Designing an antibody against a bacterial FKBP-type isomerase

A tryptophan lies at the bottom of the hydrophobic pocket of this target, a bacterial FKBP-type peptidyl-prolyl cis-trans isomerase. The binder is an antibody Fv. All structures here are computed, and each edit's effect is inferred from a predicted score for the interface, not measured.

Target sequence: MTTNPSGLQFEDTEVGTGLEAKAGQRVTVHYTGWLFKNGNKGKKFDSSKDRGDPFRFALGGGEVIRGWDEGVQGMKVGGTRMLVIPADMGYGARGAGGVIPPNATLLFEVELLSV

Starting design: VH: EVQLVQSGAEVKKPGASVKVSCKASGYNFYMGKIYWVRQAPGQGLEWIGEIAPIVGDGNFNEKFKSRATLTVDTSTSTAYLELSSLRSEDTAVYYCARDLYEPYWGQGTLVTVSS VL: DIQMTQSPSSLSASVGDRVTITCKASQNINSELAWFQQKPGKAPKGLIRSYSERYSGVPSRFSGSGSGTDFTLTISSLQPEDFATYYCQQLYSYYLTFGQGTKVEIK

In silico complex, binder last:
Amino acid sequence: MTTNPSGLQFEDTEVGTGLEAKAGQRVTVHYTGWLFKNGNKGKKFDSSKDRGDPFRFALGGGEVIRGWDEGVQGMKVGGTRMLVIPADMGYGARGAGGVIPPNATLLFEVELLSV
Amino acid sequence: EVQLVQSGAEVKKPGASVKVSCKASGYNFYMGKIYWVRQAPGQGLEWIGEIAPIVGDGNFNEKFKSRATLTVDTSTSTAYLELSSLRSEDTAVYYCARDLYEPYWGQGTLVTVSS
Amino acid sequence: DIQMTQSPSSLSASVGDRVTITCKASQNINSELAWFQQKPGKAPKGLIRSYSERYSGVPSRFSGSGSGTDFTLTISSLQPEDFATYYCQQLYSYYLTFGQGTKVEIK
Repeated sequence: MTTNPSGLQFEDTEVGTGLEAKAGQRVTVHYTGWLFKNGNKGKKFDSSKDRGDPFRFALGGGEVIRGWDEGVQGMKVGGTRMLVIPADMGYGARGAGGVIPPNATLLFEVELLSV
Repeated sequence: EVQLVQSGAEVKKPGASVKVSCKASGYNFYMGKIYWVRQAPGQGLEWIGEIAPIVGDGNFNEKFKSRATLTVDTSTSTAYLELSSLRSEDTAVYYCARDLYEPYWGQGTLVTVSS
Repeated sequence: DIQMTQSPSSLSASVGDRVTITCKASQNINSELAWFQQKPGKAPKGLIRSYSERYSGVPSRFSGSGSGTDFTLTISSLQPEDFATYYCQQLYSYYLTFGQGTKVEIK
């Protein structure tokens, strides 16, 4: 995995052949998110695939967690990227309800569908 | 622009319930968090609880846990606070606010509980 | 829960004054502190997160400092639009709490 200065880690499991995602574009993805503890995939907490509804957002626009705004940039359409997101780029010290605990590291698999 | 628009003022009798809505626009509601705060006349801010749409769950101030229900409708980007068994001391302005991103607050909903 | 104690509860000041408001947490909150401004009849507005980072559009006369349990909001040169009530908030625990507020009034 590549580690950014922010602490975000990523690895392309499939490099796309289409257009590159850049800040300022509205992008469409499928994703699955898990808790990530001690280097291991933990409990799945969400997936757009379970809803059958791709997720669309303005990349770099503060519409998603910071780990996505940084981590999706540079993906190419048709690609799949794993993101390991430290808590300060995710849900922070407070987590989200009882499902995402305090200071949780997150693992996301993101598939870029369009830009 | 980001907006949180709340439902209108309510007048209730002791023992009734109230349901306040908070419709979000201008950002990714699903990936964010919404929390609820109330302010009794001439008083400070009191946190009620929070909900994260991505997990459909949240955290509560123990004071309200038995009487408060927080829900979301992701198809309409709307959060709801329902407070049951109302008492005169529940008279307050109820605010929703988004979390994780730059904070924005709804305009407030006055709930008056009187016999 | 984590108690947040502000001082003073109110103060009177003139335009151009330097104003200092303190917020003390009952335990270490790991710098997870925010400041809000509320004008009468209006919803609170965010000023500062992470004890010292201004939100977008917040004037530079607002600054935050502190560590551990003791935090300070400073307004370096009070402007007419700054007469309001100010709240601190801890975001460290699941269970958010606010300070009781500090009302800044015109002298």

Numbering is sequential along each chain. H: and L: mark the antibody's heavy and light chains, and residues without a prefix, such as that tryptophan, Trp68, are the target's. Each round edits the template, meaning the best design so far.

Round 1. H:Tyr101 in CDR-H3 rests against Val64, and L:Leu96 in CDR-L3 against Arg94. What happens with H:Y101Q and L:L96V? Prediction: The variant is superior by the score and becomes the template. H:Gln101 touches Gly62 and Arg66 and hydrogen-bonds to Asp69 and the Val64 backbone, while H:Leu100 gains contact with Ile65. L:Val96 still meets Arg94, although L:Tyr94 largely lets go of it. An amide plausibly suits this polar rim, but the two edits cannot be credited separately.

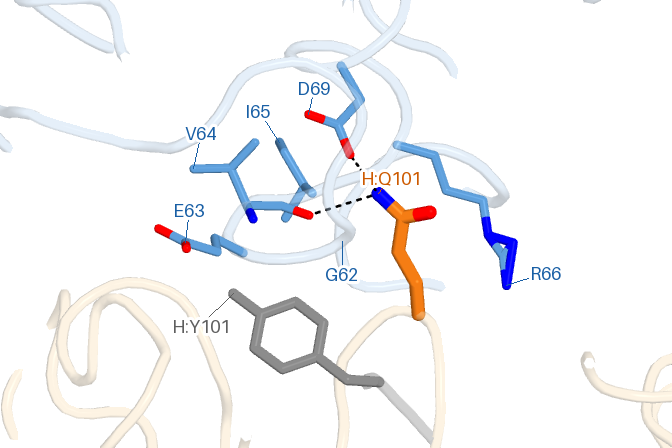
H:Y101Q beside Gly62, Val64, Arg66 and Asp69, with the old side chain gray, the new one orange and target residues blue. Throughout, dashed lines are the polar contacts of just the one model drawn; the text counts only contacts that most of the models share.

Round 2. H:Ile54 in CDR-H2 sits against Asp46 and Tyr91. How does an aromatic ring fare there, with H:I54Y? Prediction: By the score it is far inferior. The antibody cannot be placed reliably, so we can only suppose that the ring is too bulky for the space.

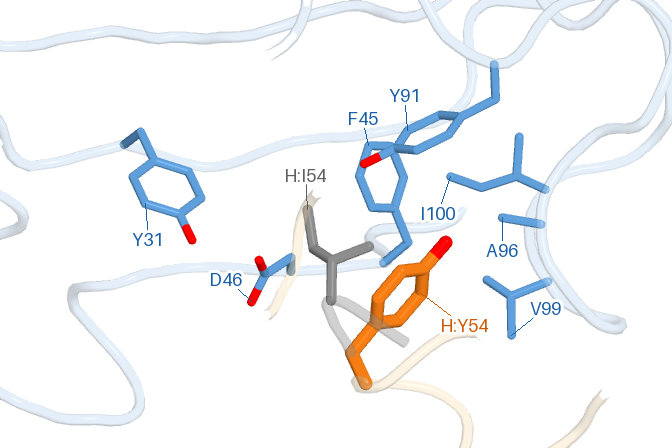
H:I54Y with Phe45, Asp46 and Tyr91.

Round 3. H:Val55 in CDR-H2 nestles against Ala96, Val99 and Ile100, and H:Arg98, at the base of CDR-H3, hydrogen-bonds to the Gly62 backbone. What follows from H:V55L with H:R98P? Prediction: The pair is far inferior by the score, and its position on the target is uncertain. Proline cannot supply arginine's hydrogen bond and may distort the loop, while leucine may crowd its neighbours.

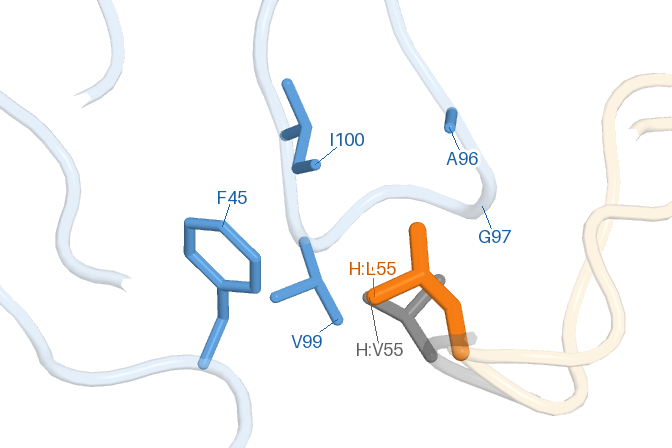
H:V55L with Ala96, Val99 and Ile100.

Round 4. H:Met31 in CDR-H1 reaches into the pocket, touching Phe55, Val64 and Trp68, and its backbone hydrogen-bonds to Tyr91. What does a larger side chain, H:M31W, do? Prediction: The score rates it inferior. H:Trp31 keeps all those contacts and adds Tyr31, Ile65 and Phe108, so the contacts do not explain the loss. Perhaps the rigid ring fits with more strain than flexible methionine.

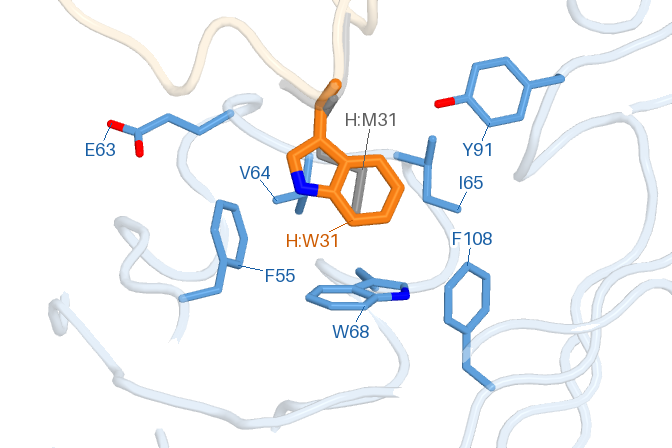
H:M31W among Phe55, Val64, Trp68 and Phe108.

Round 5. H:Met31 remains in the pocket, and L:Tyr92 in CDR-L3 only grazes Ala93 and Arg94. Where do H:M31L and L:Y92W take us? Prediction: This design is far inferior by the score. H:Leu31 retains methionine's contacts and L:Trp92 leans on Ala93, while H:Ala52 loses Ala96. Such modest changes hardly account for so large a drop, and either edit could be responsible.

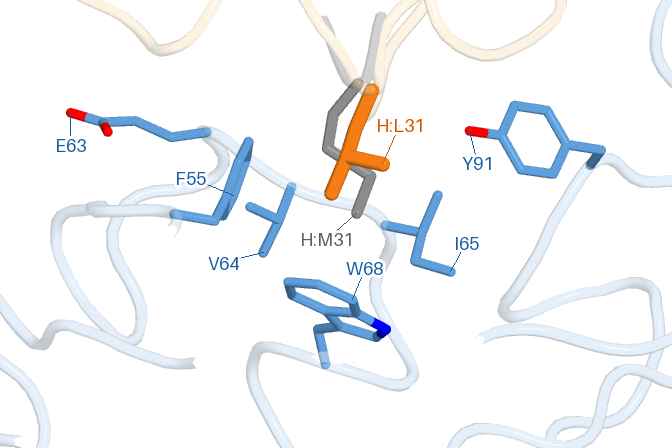
H:M31L with Phe55, Val64, Trp68 and Tyr91.

Round 6. Consider H:Met31, against Trp68, together with H:Ile54, against Asp46 and Tyr91. Both stay hydrophobic under H:M31V and H:I54L, so what should we expect? Prediction: The result is far inferior by the score, with no dependable model of the complex. Valine may be too short for the pocket, or leucine branched in the wrong place.

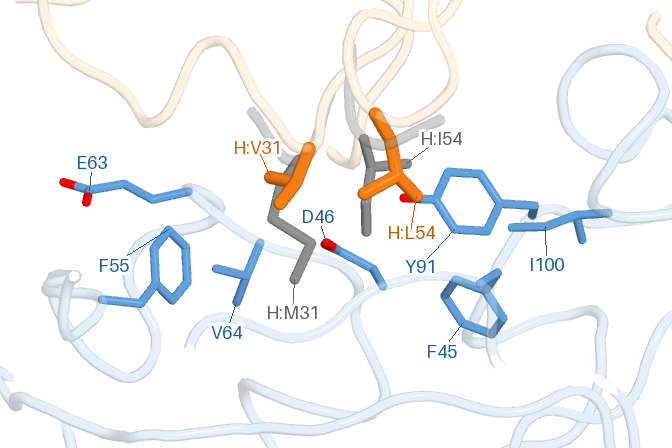
H:M31V and H:I54L with Asp46, Phe55, Val64 and Tyr91.

Round 7. H:Tyr30 in CDR-H1 hydrogen-bonds to Asp46 and Arg51 and lies against both, as well as Phe55. How does H:Y30K sit between these opposite charges? Prediction: It is about level by the score, and the template stays. H:Lys30 forms a salt bridge with Asp46 and keeps Phe55, while H:Val55 gains Phe45. Repulsion from nearby Arg51 and the loss of tyrosine's contacts may cancel those gains.

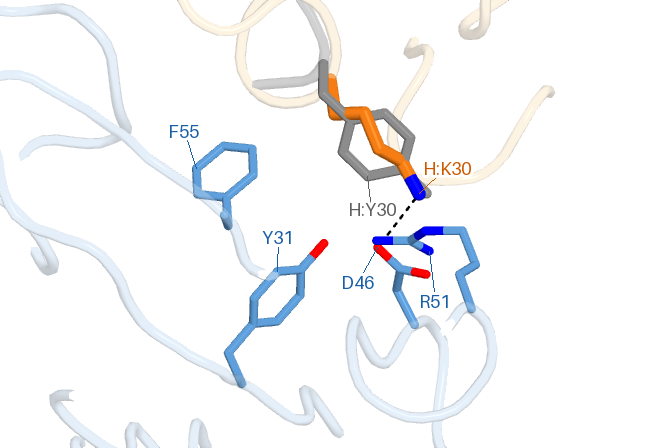
H:Y30K with Asp46, Arg51 and Phe55.

Round 8. H:Tyr30 still bridges Asp46 and Arg51. H:Lys33, also in CDR-H1, hydrogen-bonds to the Gly95 backbone near the like-charged Arg94. What comes of H:Y30E with H:K33R? Prediction: Together they are inferior by the score. H:Glu30 pairs with Arg51 but sits close to the negative Asp46 and gives up Phe55. H:Arg33 keeps the Gly95 bond and adds one to the Tyr91 backbone, still near Arg94. The glutamate is a plausible cause, though it is not tested alone.

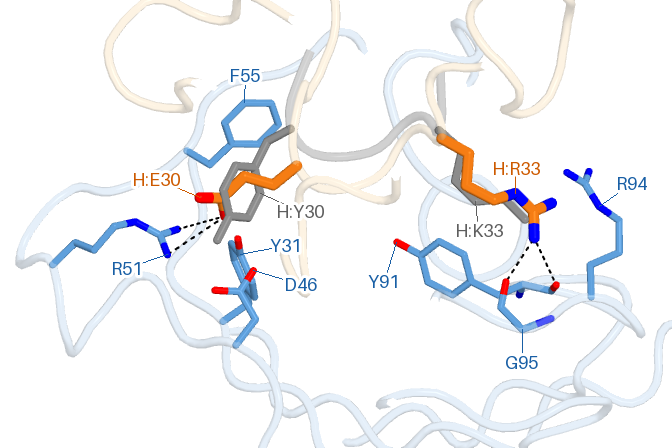
H:Y30E and H:K33R with Asp46, Arg51, Tyr91, Arg94 and Gly95.

Round 9. H:Lys33 bonds to the Gly95 backbone while holding a positive charge near Arg94. What if H:K33S makes it small and neutral? Prediction: The score marks this as far inferior. H:Ser33 merely brushes Ala96, and the hydrogen bond is gone. Reaching the backbone apparently matters more than relieving the repulsion.

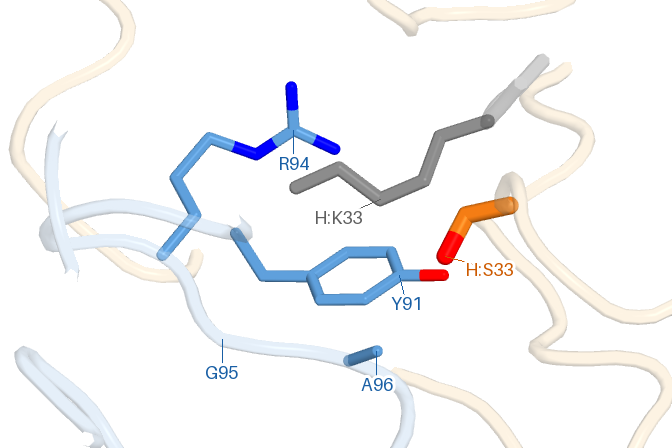
H:K33S with Arg94, Gly95 and Ala96.

Round 10. H:Asn28 in CDR-H1 touches Phe55 and hydrogen-bonds to the Arg56 backbone, while H:Leu100 in CDR-H3 covers Glu63, Val64 and Ile65. How do H:N28V and H:L100E compare? Prediction: They are far inferior by the score and yield no trustworthy placement. Valine's side chain cannot hydrogen-bond, and glutamate would bring a charge to a largely nonpolar patch beside Glu63. Either could be costly.

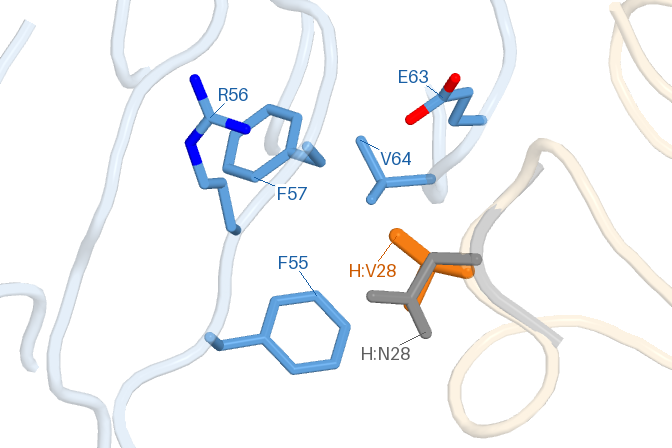
H:N28V with Phe55 and Arg56.

Round 11. Return to H:Met31, amid Phe55, Val64 and Trp68. What does a short acid, H:M31D, do there? Prediction: This edit is far inferior by the score, and the modelled complex is unreliable. Burying a carboxylate among nonpolar side chains would strip away its water with little compensation.

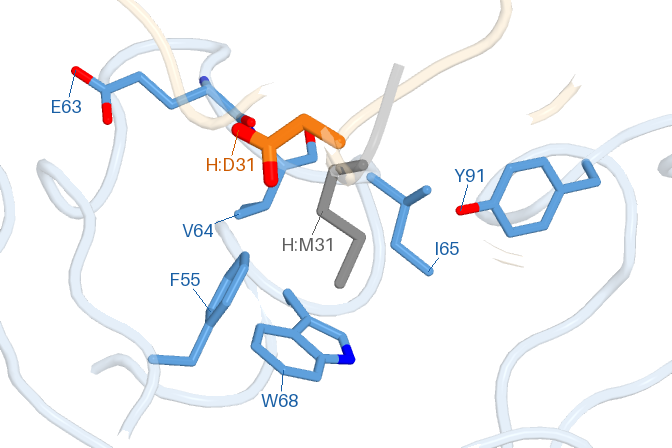
H:M31D laid onto the template's pose, with Phe55, Val64 and Trp68.

Round 12. H:Tyr30 contacts Asp46, Arg51 and Phe55, and H:Leu100 spans Glu63 to Ile65. What is the effect of H:Y30L with H:L100V? Prediction: By the score, the variant is far inferior. H:Leu30 keeps only Phe55, and H:Val100 misses Ile65. CDR-H2 gains contacts with Tyr31, Phe45 and Gly97, but H:Ala52 leaves Ala96 and H:Met31 loses its backbone bond to Tyr91. The lost hydrogen bonds may outweigh the gains.

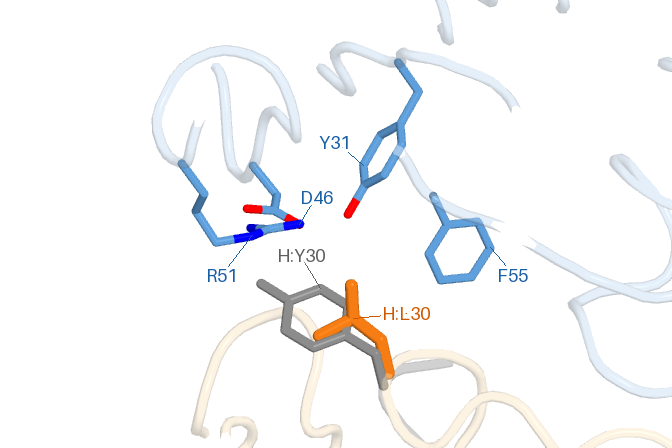
H:Y30L with Asp46, Arg51 and Phe55.

Round 13. H:Ile54 meets Asp46 and Tyr91, while H:Gln101 touches Gly62 and Arg66 and hydrogen-bonds to Asp69 and the Val64 backbone. What do H:I54M and H:Q101E bring? Prediction: A far inferior design, by the score. H:Glu101 gains a salt bridge with Arg66 but loses both hydrogen bonds. H:Met54 trades Tyr91 for Tyr31 and Phe45, and H:Met31 again loses its bond to Tyr91. Either the missing amide donor or a shifted fit at the pocket could be to blame.

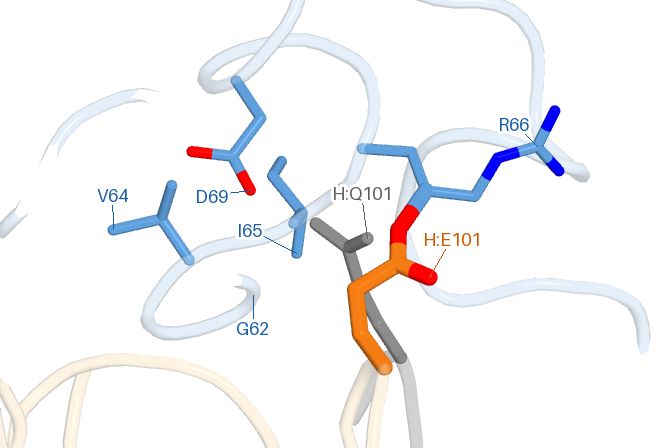
H:Q101E with Val64, Arg66 and Asp69.

Round 14. H:Tyr30 hydrogen-bonds to Asp46 and Arg51, and L:Tyr94 in CDR-L3 scarcely reaches Arg94. How do H:Y30R and L:Y94I fare? Prediction: The pair is superior by the score, and both edits enter the template. H:Arg30 forms a salt bridge with Asp46 and lies against Arg51 despite their like charges, while L:Ile94 settles onto Arg94. Arginine's flat end group can stack on another arginine, which may distinguish it from lysine, but the gain could equally come from the light chain.

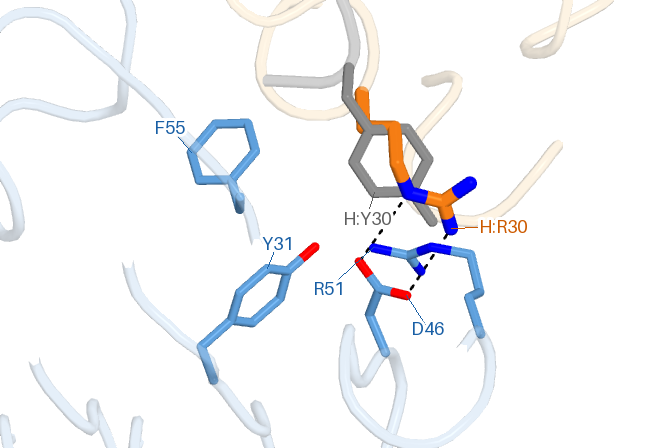
H:Y30R with Tyr31, Asp46 and Arg51.

Round 15. H:Val55 now touches Phe45, Ala96, Val99 and Ile100. What difference does one more carbon make, in H:V55I? Prediction: The score finds it far inferior. H:Ile55 touches only Gly97 and Val99, and H:Asp57 loses both its contact with Gly97 and its hydrogen bond to the Gly98 backbone. The extra bulk seems to push CDR-H2 out of a snug seat.

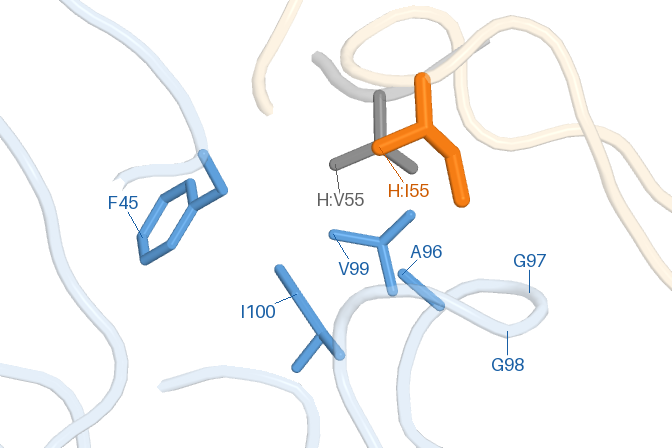
H:V55I with Phe45, Gly97, Val99 and Ile100.

Round 16. H:Gly32 in CDR-H1 has no lasting contact with the target. What happens when H:G32L gives it a side chain? Prediction: This design is superior by the score and becomes the template. H:Leu32 covers Glu63, Val64 and Ile65, and H:Leu100 leaves Glu63 and meets Tyr91. H:Arg30 gains a hydrogen bond to Tyr31, and H:Asn59 one to the Arg94 backbone. H:Asn28 loses a backbone bond to Glu63, and H:Ala52 loses Ala96. Leucine probably fills a gap beside the pocket.

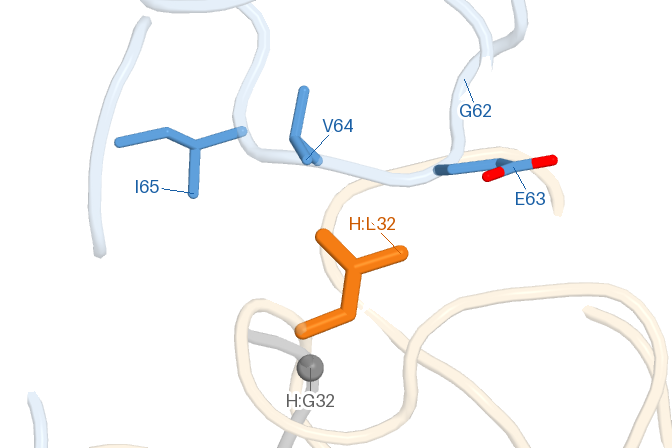
H:G32L with Glu63, Val64 and Ile65.

The best design overall is that of round 16, carrying H:Y30R, H:G32L, H:Y101Q, L:Y94I and L:L96V. It is far superior to the start by the score, and its interface is modelled with confidence, though whether it really binds is unknown.

Final design: VH: EVQLVQSGAEVKKPGASVKVSCKASGYNFRMLKIYWVRQAPGQGLEWIGEIAPIVGDGNFNEKFKSRATLTVDTSTSTAYLELSSLRSEDTAVYYCARDLQEPYWGQGTLVTVSS VL: DIQMTQSPSSLSASVGDRVTITCKASQNINSELAWFQQKPGKAPKGLIRSYSERYSGVPSRFSGSGSGTDFTLTISSLQPEDFATYYCQQLYSIYVTFGQGTKVEIK

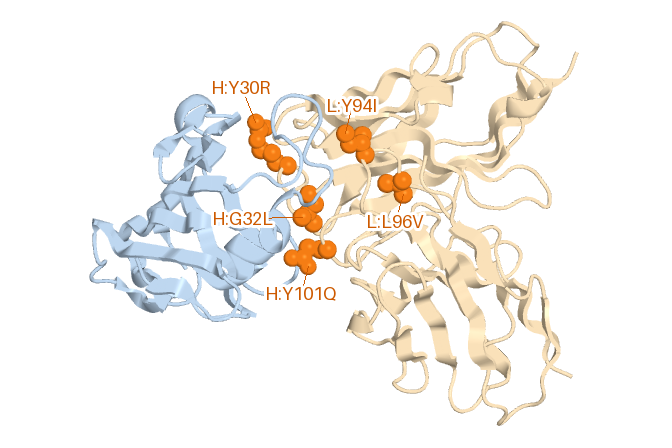
The whole final complex, with the target pale blue, the binder pale orange and side chains that differ from the start as orange spheres.

What, then, does this target want? The predictions favor a flexible, nonpolar H:Met31 in the Trp68 pocket, with its backbone bonded to Tyr91 and H:Leu32 alongside on Val64 and Ile65. Around the rim they favor polar side chains that reach a partner: H:Arg30 to Asp46, H:Lys33 to the Gly95 backbone and H:Gln101 to the Val64 backbone. Compact, branched H:Ile54 and H:Val55 suit the surface around Phase-adjacent residues Phe45, Tyr91 and Val99. H:Glu50 and H:Asp99 form salt bridges with Arg94 at both start and finish, though neither is tested by an edit.

The predictions argue against an acid or a bulky ring at H:31, a short side chain at H:33, and extra bulk at H:54 or H:55. They also caution against judging by contacts alone, since a nearby like charge can be tolerated and a side chain that touches more of the target can still be inferior by the score.